Design review of a nanobody against an Aerococcaceae protein-serine/threonine phosphatase

The starting design was a 126-residue nanobody (VHH) that sat against its target, a protein-serine/threonine phosphatase from Aerococcaceae, through CDR2 and CDR3.

Starting nanobody: QVQLQESGGGLVMTGGSLRLSCAVSGRTFGNYVIAWFRQAPGKEREFVSGMIIEIGYTYSADSVKDRFTISRDKTKNTVYLQMNSLKPEDTAVYYCAAARLTIDIPLRSPDAFKYWGQGTQVTVSS

Target: MKIKVRSNVGRKRSSNQDYADYFTNQHQQVLFILCDGVGGHQAGDVASKQTTQFLGERFVQTEEKFDLTNIQTWLKEQIEAVNLYIYEKSKSESQLEGMGTTLVAAIVVENQLVIVHVGDSRAYVYKEGQLRQVTEDHSLVNVLIKTGEITKEEGQMHPQRNVVTQSIGGTPDVEAESNLIPLEQVEMLMLCSDGLTNMVEDTQLLEMFNQDRLADDFPEKLIEAANNAGGTDNITVILASEFSNEEVSA

Predicted starting complex, target first:
């Protein structure tokens, strides 16, 4: 398994509130986690980092090997737990008021790619010249588009286009969404924050995957493309490939 | 469980104003939609105005969007419908309703809403 994690503050932000990492358990299962934090005065980077560490550390500490009968339930239960932890912390510390984060997590179990998310950070899968978004954004504009209240074009220019409808820590309740993808359909997985996808359209992303996915600096090229297009937000990617190899390499 | 209680209905002259309240109890509101519906005698329930609570996004039926305003007070867990320039056609029982927000919720359909108040009567006289 080849894993690359890269993050960049962008051109317009003064701090990076994204956080991404991967965790390997005793059974050589790997959990990928990417969080896009929100909130002033470093509150967003507390939310993103602590969410990632909460889930990752519990994943590593769990002695049982995950399978398809337990992984989705376990992930959803841990996401509910970390949501409440971040929510209560935001209520108890005034400097953390309003903190929250998106979450997208992925793991390969029994030849299935399992993805669970809250918010508008995304998972994509690449196979044989096709790049597909697996997750549906938990965003105001996506709700309005899907229900016919606005067009897709109106959503791109909507004043509240950056508003999520769910986040970790936003409310006491959260409902994570899971997706299962047969691993034979996945040459490469990408997890990303919206700092990439707001700057680089899906057609350009596909072209970059087709041309550059095997390059050692592919994640740097993705970040550079987002920064050249404006770099208005923090930019974070996780790229994973070569899933049949149990050894993890960068 | 979410529980809803409407108040503020009554009799008003054409051109007058009323403010309806919907007191919400039970779960706190992260991912909920609160909407007002109304039902005139012999008619089906129709959508009036709604709000995606956590983010404050509002939307209204075209027939009322220039006269009615939905708002909320987070500290009181209360949603309001300010009704101005009232007409006899606005006479109805007004209900507040709640639904959990999902990606494809039919925002204007009563069938999407699981929780309902008992209603409050609004009568607009000439």
């Amino acid at each position: 398994m080849k894993i690359k994690v890269r993050s960049n503050v962008g051109r317009k932000r003064s701090s990076n509130q994204d956080y991404a990492d991967y965790f390997t358990n005793q059974h050589q299962q790997v959990l990928f986690i990417l969080c896009d934090g929100v909130g002033g005065h470093q509150a967003g980077d507390v939310a993103s980092k602590q969410t990632t560490q909460f889930l990752g550390e519990r994943f590593v500490q769990t002695e049982e090997k995950f399978d398809l009968t337990n992984i989705q339930t376990w992930l959803k239960e841990q996401i509910e737990a970390v949501n409440l932890y971040i929510y209560e912390k935001s209520k108890s510390e005034s400097q953390l008021e309003g903190m929250g984060t998106t979450l997208v997590a992925a793991i390969v179990v029994e030849n299935q790619l399992v993805i669970v998310h809250v918010g508008d950070s995304r998972a994509y899968v690449y196979k044989e010249g096709q790049l597909r978004q697996v997750t549906e954004d938990h965003s105001l504009v996506n709700v309005l588009i899907k229900t016919g209240e606005i067009t897709k074009e109106e959503g791109q220019m909507h004043p509240q286009r950056n508003v999520v409808t769910q986040s970790i820590g936003g409310t006491p309740d959260v409902e994570a969404e899971s997706n299962l993808i047969p691993l034979e359909q996945v040459e490469m997985l990408m997890l990303c924050s919206d700092g990439l996808t707001n700057m680089v359209e899906d057609t350009q992303l596909l072209e970059m995957f087709n041309q550059d996915r095997l390059a050692d600096d592919f994640p740097e090229k993705l970040i550079e493309a987002a920064n050249n297009a404006g770099g208005t937000d923090n930019i974070t990617v996780i790229l994973a490939s070569e899933f049949s190899n149990e050894e993890v390499s960068a | 469980q979410v529980q809803l209680q409407e108040s503020g209905g009554g009799l008003v002259m054409t051109g007058g104003s009323l403010r309806l309240s919907c007191a919400v109890s039970g779960r706190t509101f992260g991912n909920y939609v609160i909407a007002w519906f109304r039902q005139a005698p012999g008619k089906e329930r129709e959508f009036v105005s709604g709000m995606i609570i956590e983010i404050g996004y509002t939307y209204s039926a075209d027939s009322v969007k220039d006269r009615f305003t939905i708002s909320r007070d987070k500290t009181k867990n209360t949603v309001y419908l300010q009704m101005n320039s009232l007409k006899p056609e606005d006479t109805a029982v007004y209900y507040c309703a709640a639904a959990r927000l999902t990606i494809d919720i039919p925002l204007r359909s009563p069938d999407a809403f699981k929780y309902w108040g008992q209603g409050t009567q609004v009568t607009v006289s000439s």

In CDR2, Ile55 lay against target Leu140 and Val163, Tyr57 against Leu140 and Leu144, and Glu54 against Thr171. In CDR3, Leu101 met target Thr165, Ile103 covered the helical residues Asn142 and Val143, and Leu107 and Arg108 leaned on Glu149, the arginine forming a salt bridge.

Numbering is sequential along each chain, with no antibody scheme; here, residues up to 108 are the nanobody's and those from 136 onward are the target's. All structures and effects on binding were a prediction model's presumably reasonable guesses, and none was measured. Each step mutated the parent, the best design up to that point.

The first step combined Arg27Thr, at a CDR1 position with no consistent target contact, and Leu107Met, where leucine touched Glu149. The pair was computed to be favorable and was carried forward. Met107 kept that contact, Thr27 stayed off the target, and nanobody Phe29 now reached Pro172. CDR1 may have settled differently, but neither mutation could be credited alone.

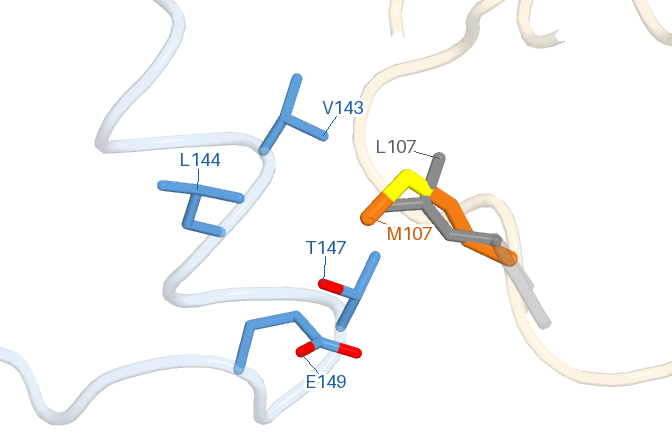
Leu107Met beside target Val143, Leu144, Thr147 and Glu149, with the old side chain gray, the new one orange and the target's residues blue. Throughout, dashed lines are the polar contacts of just the one model drawn; the text goes by what most predictions agree on, which may be fewer bonds.

The second step made Tyr57Phe, Ile103Tyr and Asp104Tyr. Tyr57 had rested on Leu140 and Leu144 and Ile103 on Asn142 and Val143, while Asp104 grazed Lys146 and Thr147. The modelled interaction got far weaker, and the parent stayed. No reliable pose emerged. Two adjacent aromatic rings may have crowded the target helix, although the loss of the Tyr57 hydroxyl could also have mattered.

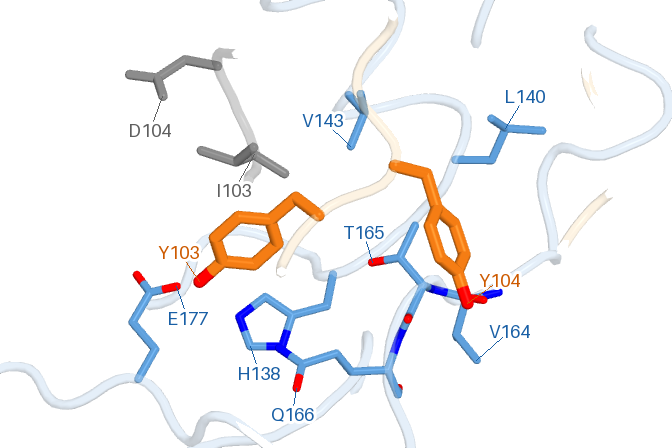
Ile103Tyr and Asp104Tyr laid onto the parent's pose, near target His138, Val143 and Thr165.

Next came Glu54Asn, Arg100Lys, Asp104His and Met107Leu. In the parent, Glu54 only brushed Thr171, Arg100 formed a salt bridge with Glu175, Asp104 skimmed Lys146 and Thr147, and Met107 touched Glu149. The set was predicted to stabilize the complex and became the parent. Asn54 hydrogen-bonded to the Thr165 backbone and His104 to Glu136, while Lys100 kept the salt bridge and Leu107 lay on Thr147. Arg108 gained packing against Glu149, though Phe29 left Pro172 and Asn31 lost a hydrogen bond to the Thr165 backbone. Trading two carboxylates for hydrogen-bond donors plausibly suited this acidic surface, but their separate contributions were unresolved.

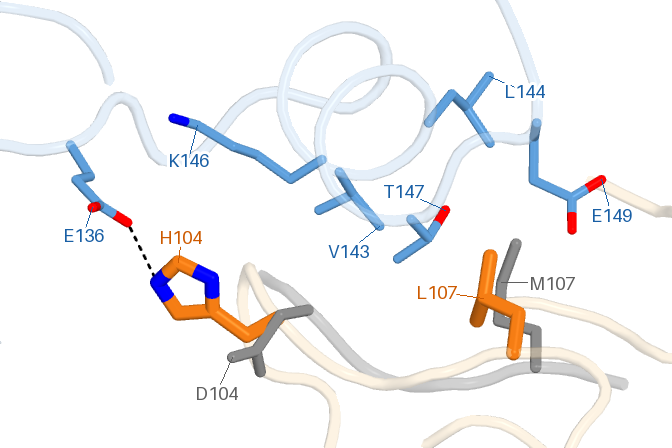
Met107Leu and Asp104His with target Glu136, Lys146, Thr147 and Glu149.

The fourth step introduced Thr102Ser, Ile103Val, Ile105Asn and Arg108Tyr. Thr102 and Ile105 had lightly touched Val143 and Thr147, respectively; Ile103 sat against Asn142, Val143 and Lys146, and Arg108 paired with Glu149. The combination was expected to hurt badly and was dropped. The nanobody could not be placed with confidence, perhaps because CDR3 gave up its Glu149 salt bridge and some nonpolar surface together.

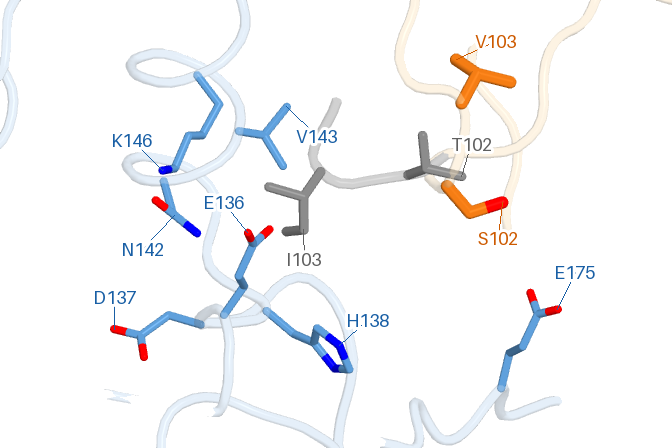
Ile103Val and Thr102Ser laid onto the parent's pose, near target Asn142, Val143 and Lys146.

In the fifth step, Asn31Arg replaced a residue at the fringe of Thr165 and Gln166, and Ile103Val shortened the side chain lying on Asn142, Val143 and Lys146. This was computed to be unfavorable and was not kept. Arg31 lay along Val174 and Glu175 and hydrogen-bonded to the Val174 backbone, and the Leu101 backbone bonded to Lys146. Val103, however, only grazed Lys146 and Thr147, so in this background the lost helix packing may have outweighed the gains.

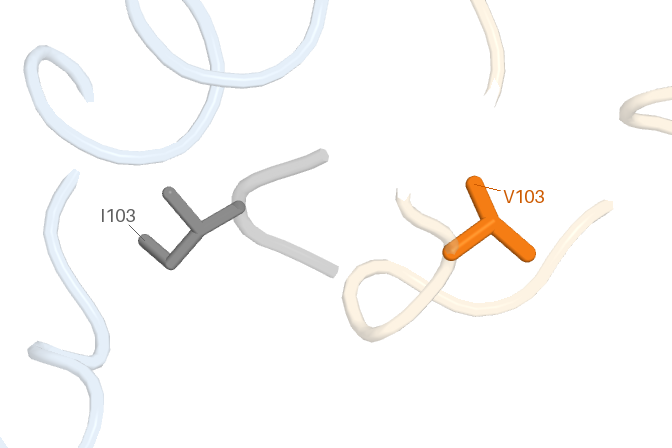
Ile103Val, with the parent laid onto the new pose and no target residue near enough to draw.

The sixth step tried Asn31Leu, Leu101Val, Leu107Ser and Arg108Asn. Asn31 had bordered Thr165 and Gln166, Leu101 had contacted Val143 and Thr165, Leu107 had met Thr147, and Arg108 had held Glu149. These mutations were predicted to destabilize the complex greatly and were discarded. There was no dependable pose to inspect, but shrinking three CDR3 contact residues, one of them charged, probably removed much of the loop's grip.

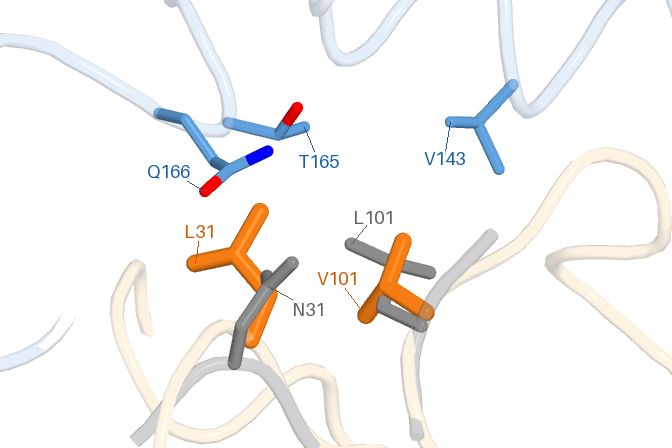
Asn31Leu and Leu101Val laid onto the parent's pose, near target Val143, Thr165 and Gln166.

The seventh step joined Asn31Arg and Ile103Val with Asn54Ser and Ile55Val. Asn31 and Ile103 sat as before; Asn54 bonded to the Thr165 backbone, and Ile55 touched Leu140 and Val163. The modelled interaction was about unchanged, so the parent remained. Arg31 made its fifth-step contacts plus a salt bridge to Glu175, while Val103 again sat loosely. Ser54 touched Thr165, Val55 met Val163 and Thr165, Ile52 reached Val143, and both His104 and the Leu101 backbone engaged Lys146. The two CDR2 mutations apparently offset the cost of the other pair.

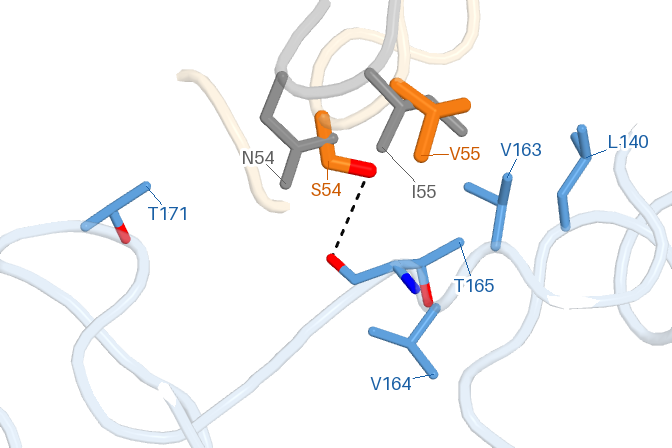
Ile55Val and Asn54Ser with target Leu140, Val163 and Thr165.

Step eight took Asn31Arg and Ile103Val, from the same starting contacts, and added Ile105Val, where isoleucine just reached Thr147. The trio was expected to hurt and was set aside. Arg31 paired with Glu175, His104 leaned on Lys146, and Val105 remained marginal. Val103 once more lost Asn142 and Val143, a plausible source of the penalty.

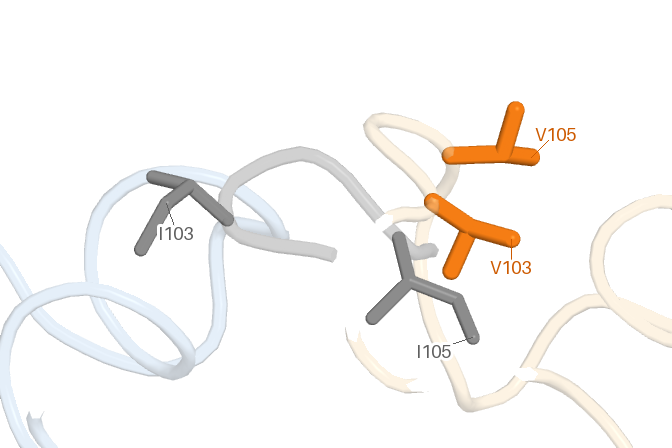
Ile103Val and Ile105Val, with the parent laid onto the new pose and no target residue within drawing range.

The ninth step made Thr28Ser, Asn31Arg and Ile55Val. Thr28 had brushed Asp173, Asn31 had skirted Thr165 and Gln166, and Ile55 had rested on Leu140 and Val163. The modelled interaction got stronger, and all three passed into the parent. Ser28 hydrogen-bonded to Asp173, Arg31 lay across Gln166 and Asp173 with a salt bridge to Glu175, and Val55 kept Val163. CDR1 now seemed to complement the acidic loop. Unlike the earlier Arg31 variants, this one retained Ile103, though that was not the only difference.

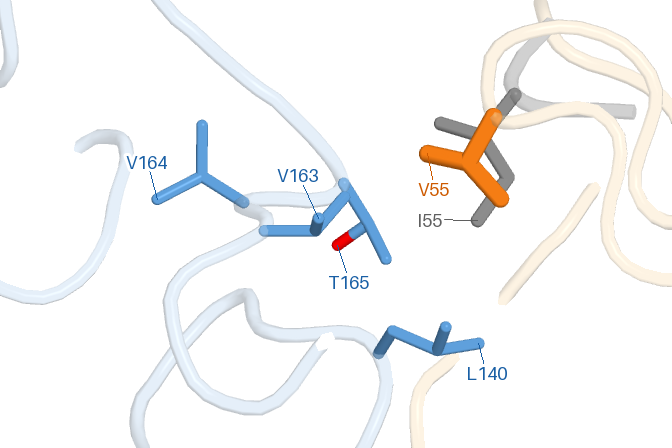
Ile55Val with target Leu140, Val163, Val164 and Thr165.

Step ten altered CDR2 with Ile52Val, Asn54Gln and Tyr57Ile. Ile52 had grazed Leu140, Asn54 had bonded to the Thr165 backbone, and Tyr57 had covered Leu140 and Leu144. The result was computed to be strongly unfavorable and was rejected. Val52 made no lasting contact, Gln54 lost the hydrogen bond, and Arg31 lost its salt bridge. Ile57 still touched both leucines, while Tyr59 gained Glu149 and His104 bonded to Glu177. The longer amide and the missing ring may have shifted the whole nanobody.

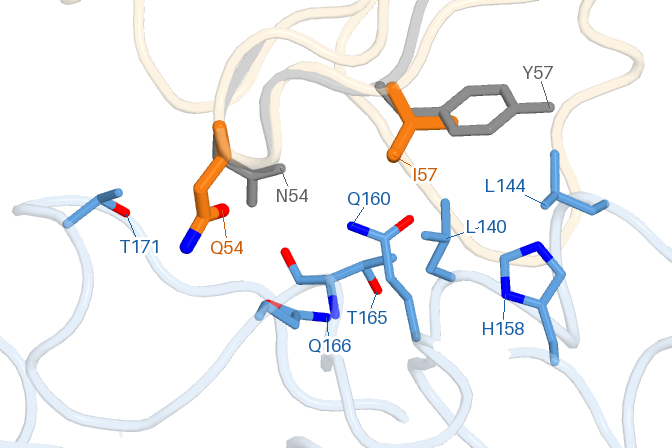
Tyr57Ile and Asn54Gln with target Leu140, Leu144, Thr165 and Gln166.

The eleventh step brought Val55Ile, Ile103Phe, Ile105Gln and Leu107Tyr. In this parent, Val55 touched Val163, Ile103 lay among Glu136, His138 and Lys146, Ile105 brushed Thr147, and Leu107 spanned Thr147 and Glu149. The modelled interaction became much weaker, leaving the parent in place. Ile55 added Leu140 and Thr165, Phe103 settled on His138, Asn142 and Val143, Gln105 stayed peripheral, and Tyr107 kept only Thr147. His104 lost its bond to Glu136, suggesting that the larger rings displaced CDR3.

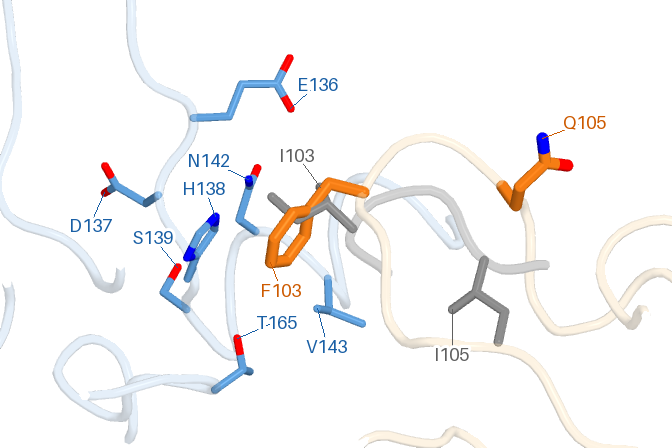
Ile103Phe and Ile105Gln with target Glu136, His138, Asn142 and Val143.

Step twelve paired Ile105Val, at the edge of Thr147, with Pro106Asn, where proline had no regular target partner. It was predicted to destabilize the complex and was not adopted. Neither position changed its contacts, but Ile103 lost His138 and His104 lost its Glu136 bond. Proline restricts the backbone, so it may have held those neighbors in place.

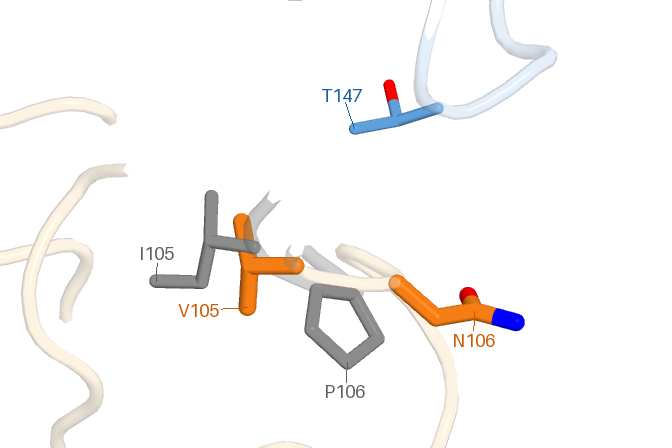
Ile105Val and Pro106Asn beside target Thr147.

The thirteenth step made Arg31Lys and Lys100Pro. Arg31 had engaged Gln166, Asp173 and Glu175, whereas Lys100 by now scarcely reached Glu175. The change was computed to be unfavorable, and the parent stood. Lys31 kept the salt bridge without arginine's packing, and Pro100 was off the target. Val55 gained Thr165, and Leu101 and His104 gained Lys146, but Ile103 lost its packing on Glu136, His138 and Lys146. Either the missing guanidinium group or a proline-distorted CDR3 could have been responsible.

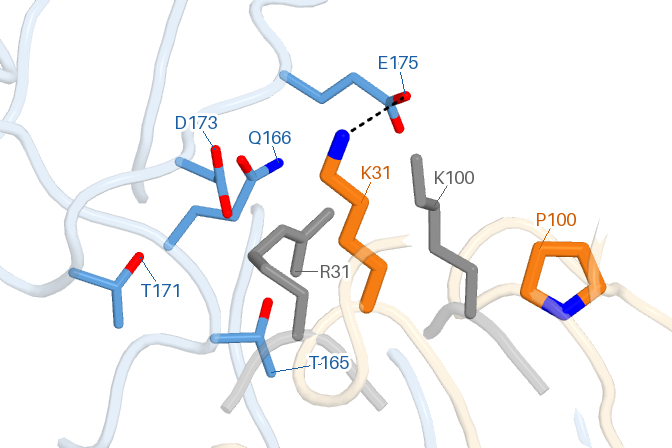
Arg31Lys and Lys100Pro with target Gln166, Asp173 and Glu175.

Step fourteen combined Ile103Val and His104Asp, where isoleucine touched Glu136, His138 and Lys146 and histidine bonded to Glu136. The predicted effect was roughly neutral, and the parent was retained. Val103 kept only Lys146, and Asp104 skimmed Lys146 and Thr147. The contacts did not explain this tolerance, which suggested that neither Ile103 nor the His104 bond was indispensable.

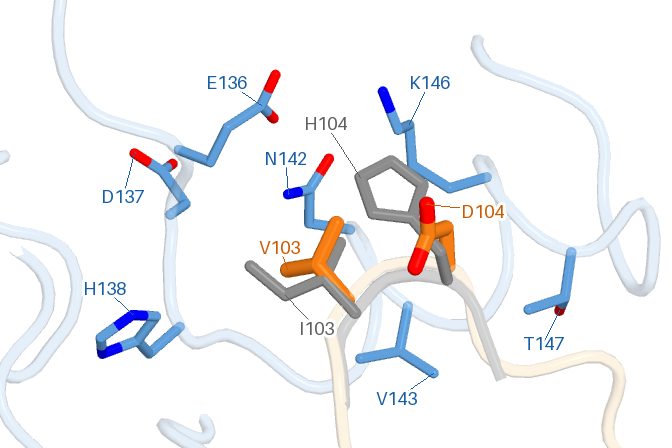
Ile103Val and His104Asp with target Glu136, His138, Lys146 and Thr147.

The fifteenth step introduced Ser28Val, Ile52Thr, Leu101Tyr and Ile103Val. Ser28 had bonded to Asp173, Ile52 had brushed Leu140, Leu101 had sat on Val143 and Thr165, and Ile103 on Glu136, His138 and Lys146. The set was expected to hurt severely and was dropped. No trustworthy pose was found. Valine could not make serine's side-chain hydrogen bond, and tyrosine may have been too large for position 101.

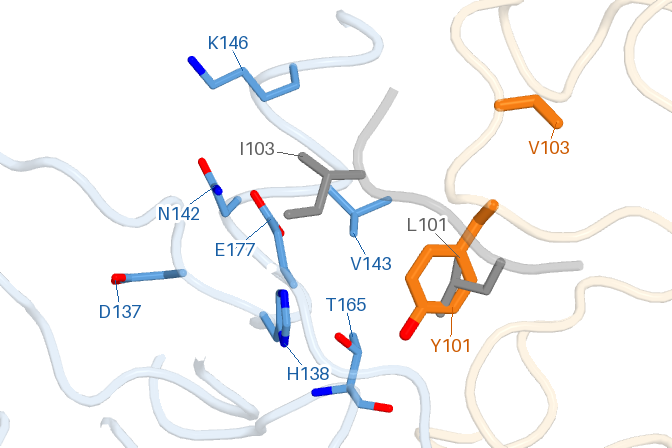
Ile103Val and Leu101Tyr laid onto the parent's pose, near target His138, Val143, Lys146 and Thr165.

The best design was the product of step nine, carrying Arg27Thr, Thr28Ser, Asn31Arg, Glu54Asn, Ile55Val, Arg100Lys and Asp104His. Its modelled interaction was far stronger than the starting design's, with moderate confidence in the interface.

Final nanobody: QVQLQESGGGLVMTGGSLRLSCAVSGTSFGRYVIAWFRQAPGKEREFVSGMIINVGYTYSADSVKDRFTISRDKTKNTVYLQMNSLKPEDTAVYYCAAAKLTIHIPLRSPDAFKYWGQGTQVTVSS

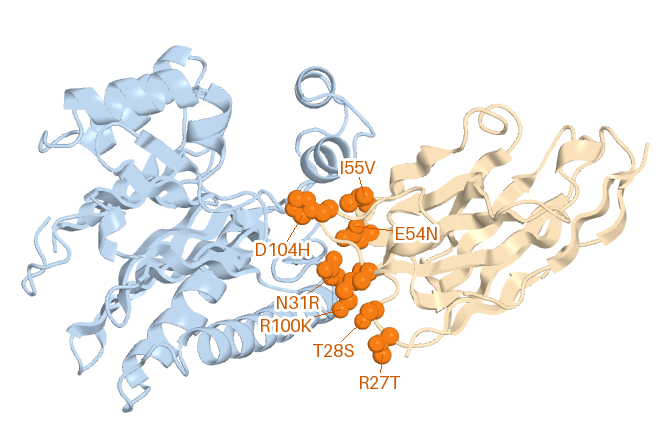
The whole final complex, with the target pale blue, the nanobody pale orange and the side chains that differ from the start as orange spheres.

For this target, the predictions favored a nonpolar center ringed by polar partners. The center was nanobody Tyr57 on target Leu140 and Leu144, valine or isoleucine at 55 on Val163, Leu101 on Val143 and Thr165, and Leu107 on Thr147. Isoleucine was the safest choice at 103, with valine tolerated in some combinations. Around these, the predictions preferred hydrogen-bond donors and positive charges: Ser28 for Asp173, Arg31 for Glu175, Asn54 for the Thr165 backbone, Arg108 for Glu149 and, less strictly, His104 for Glu136. They disfavored variants that placed tyrosine or phenylalanine at CDR3 contact positions, replaced Arg108 or Tyr57, removed Pro106 or put proline at 100. Every step changed several residues, so each of these preferences remained an inference.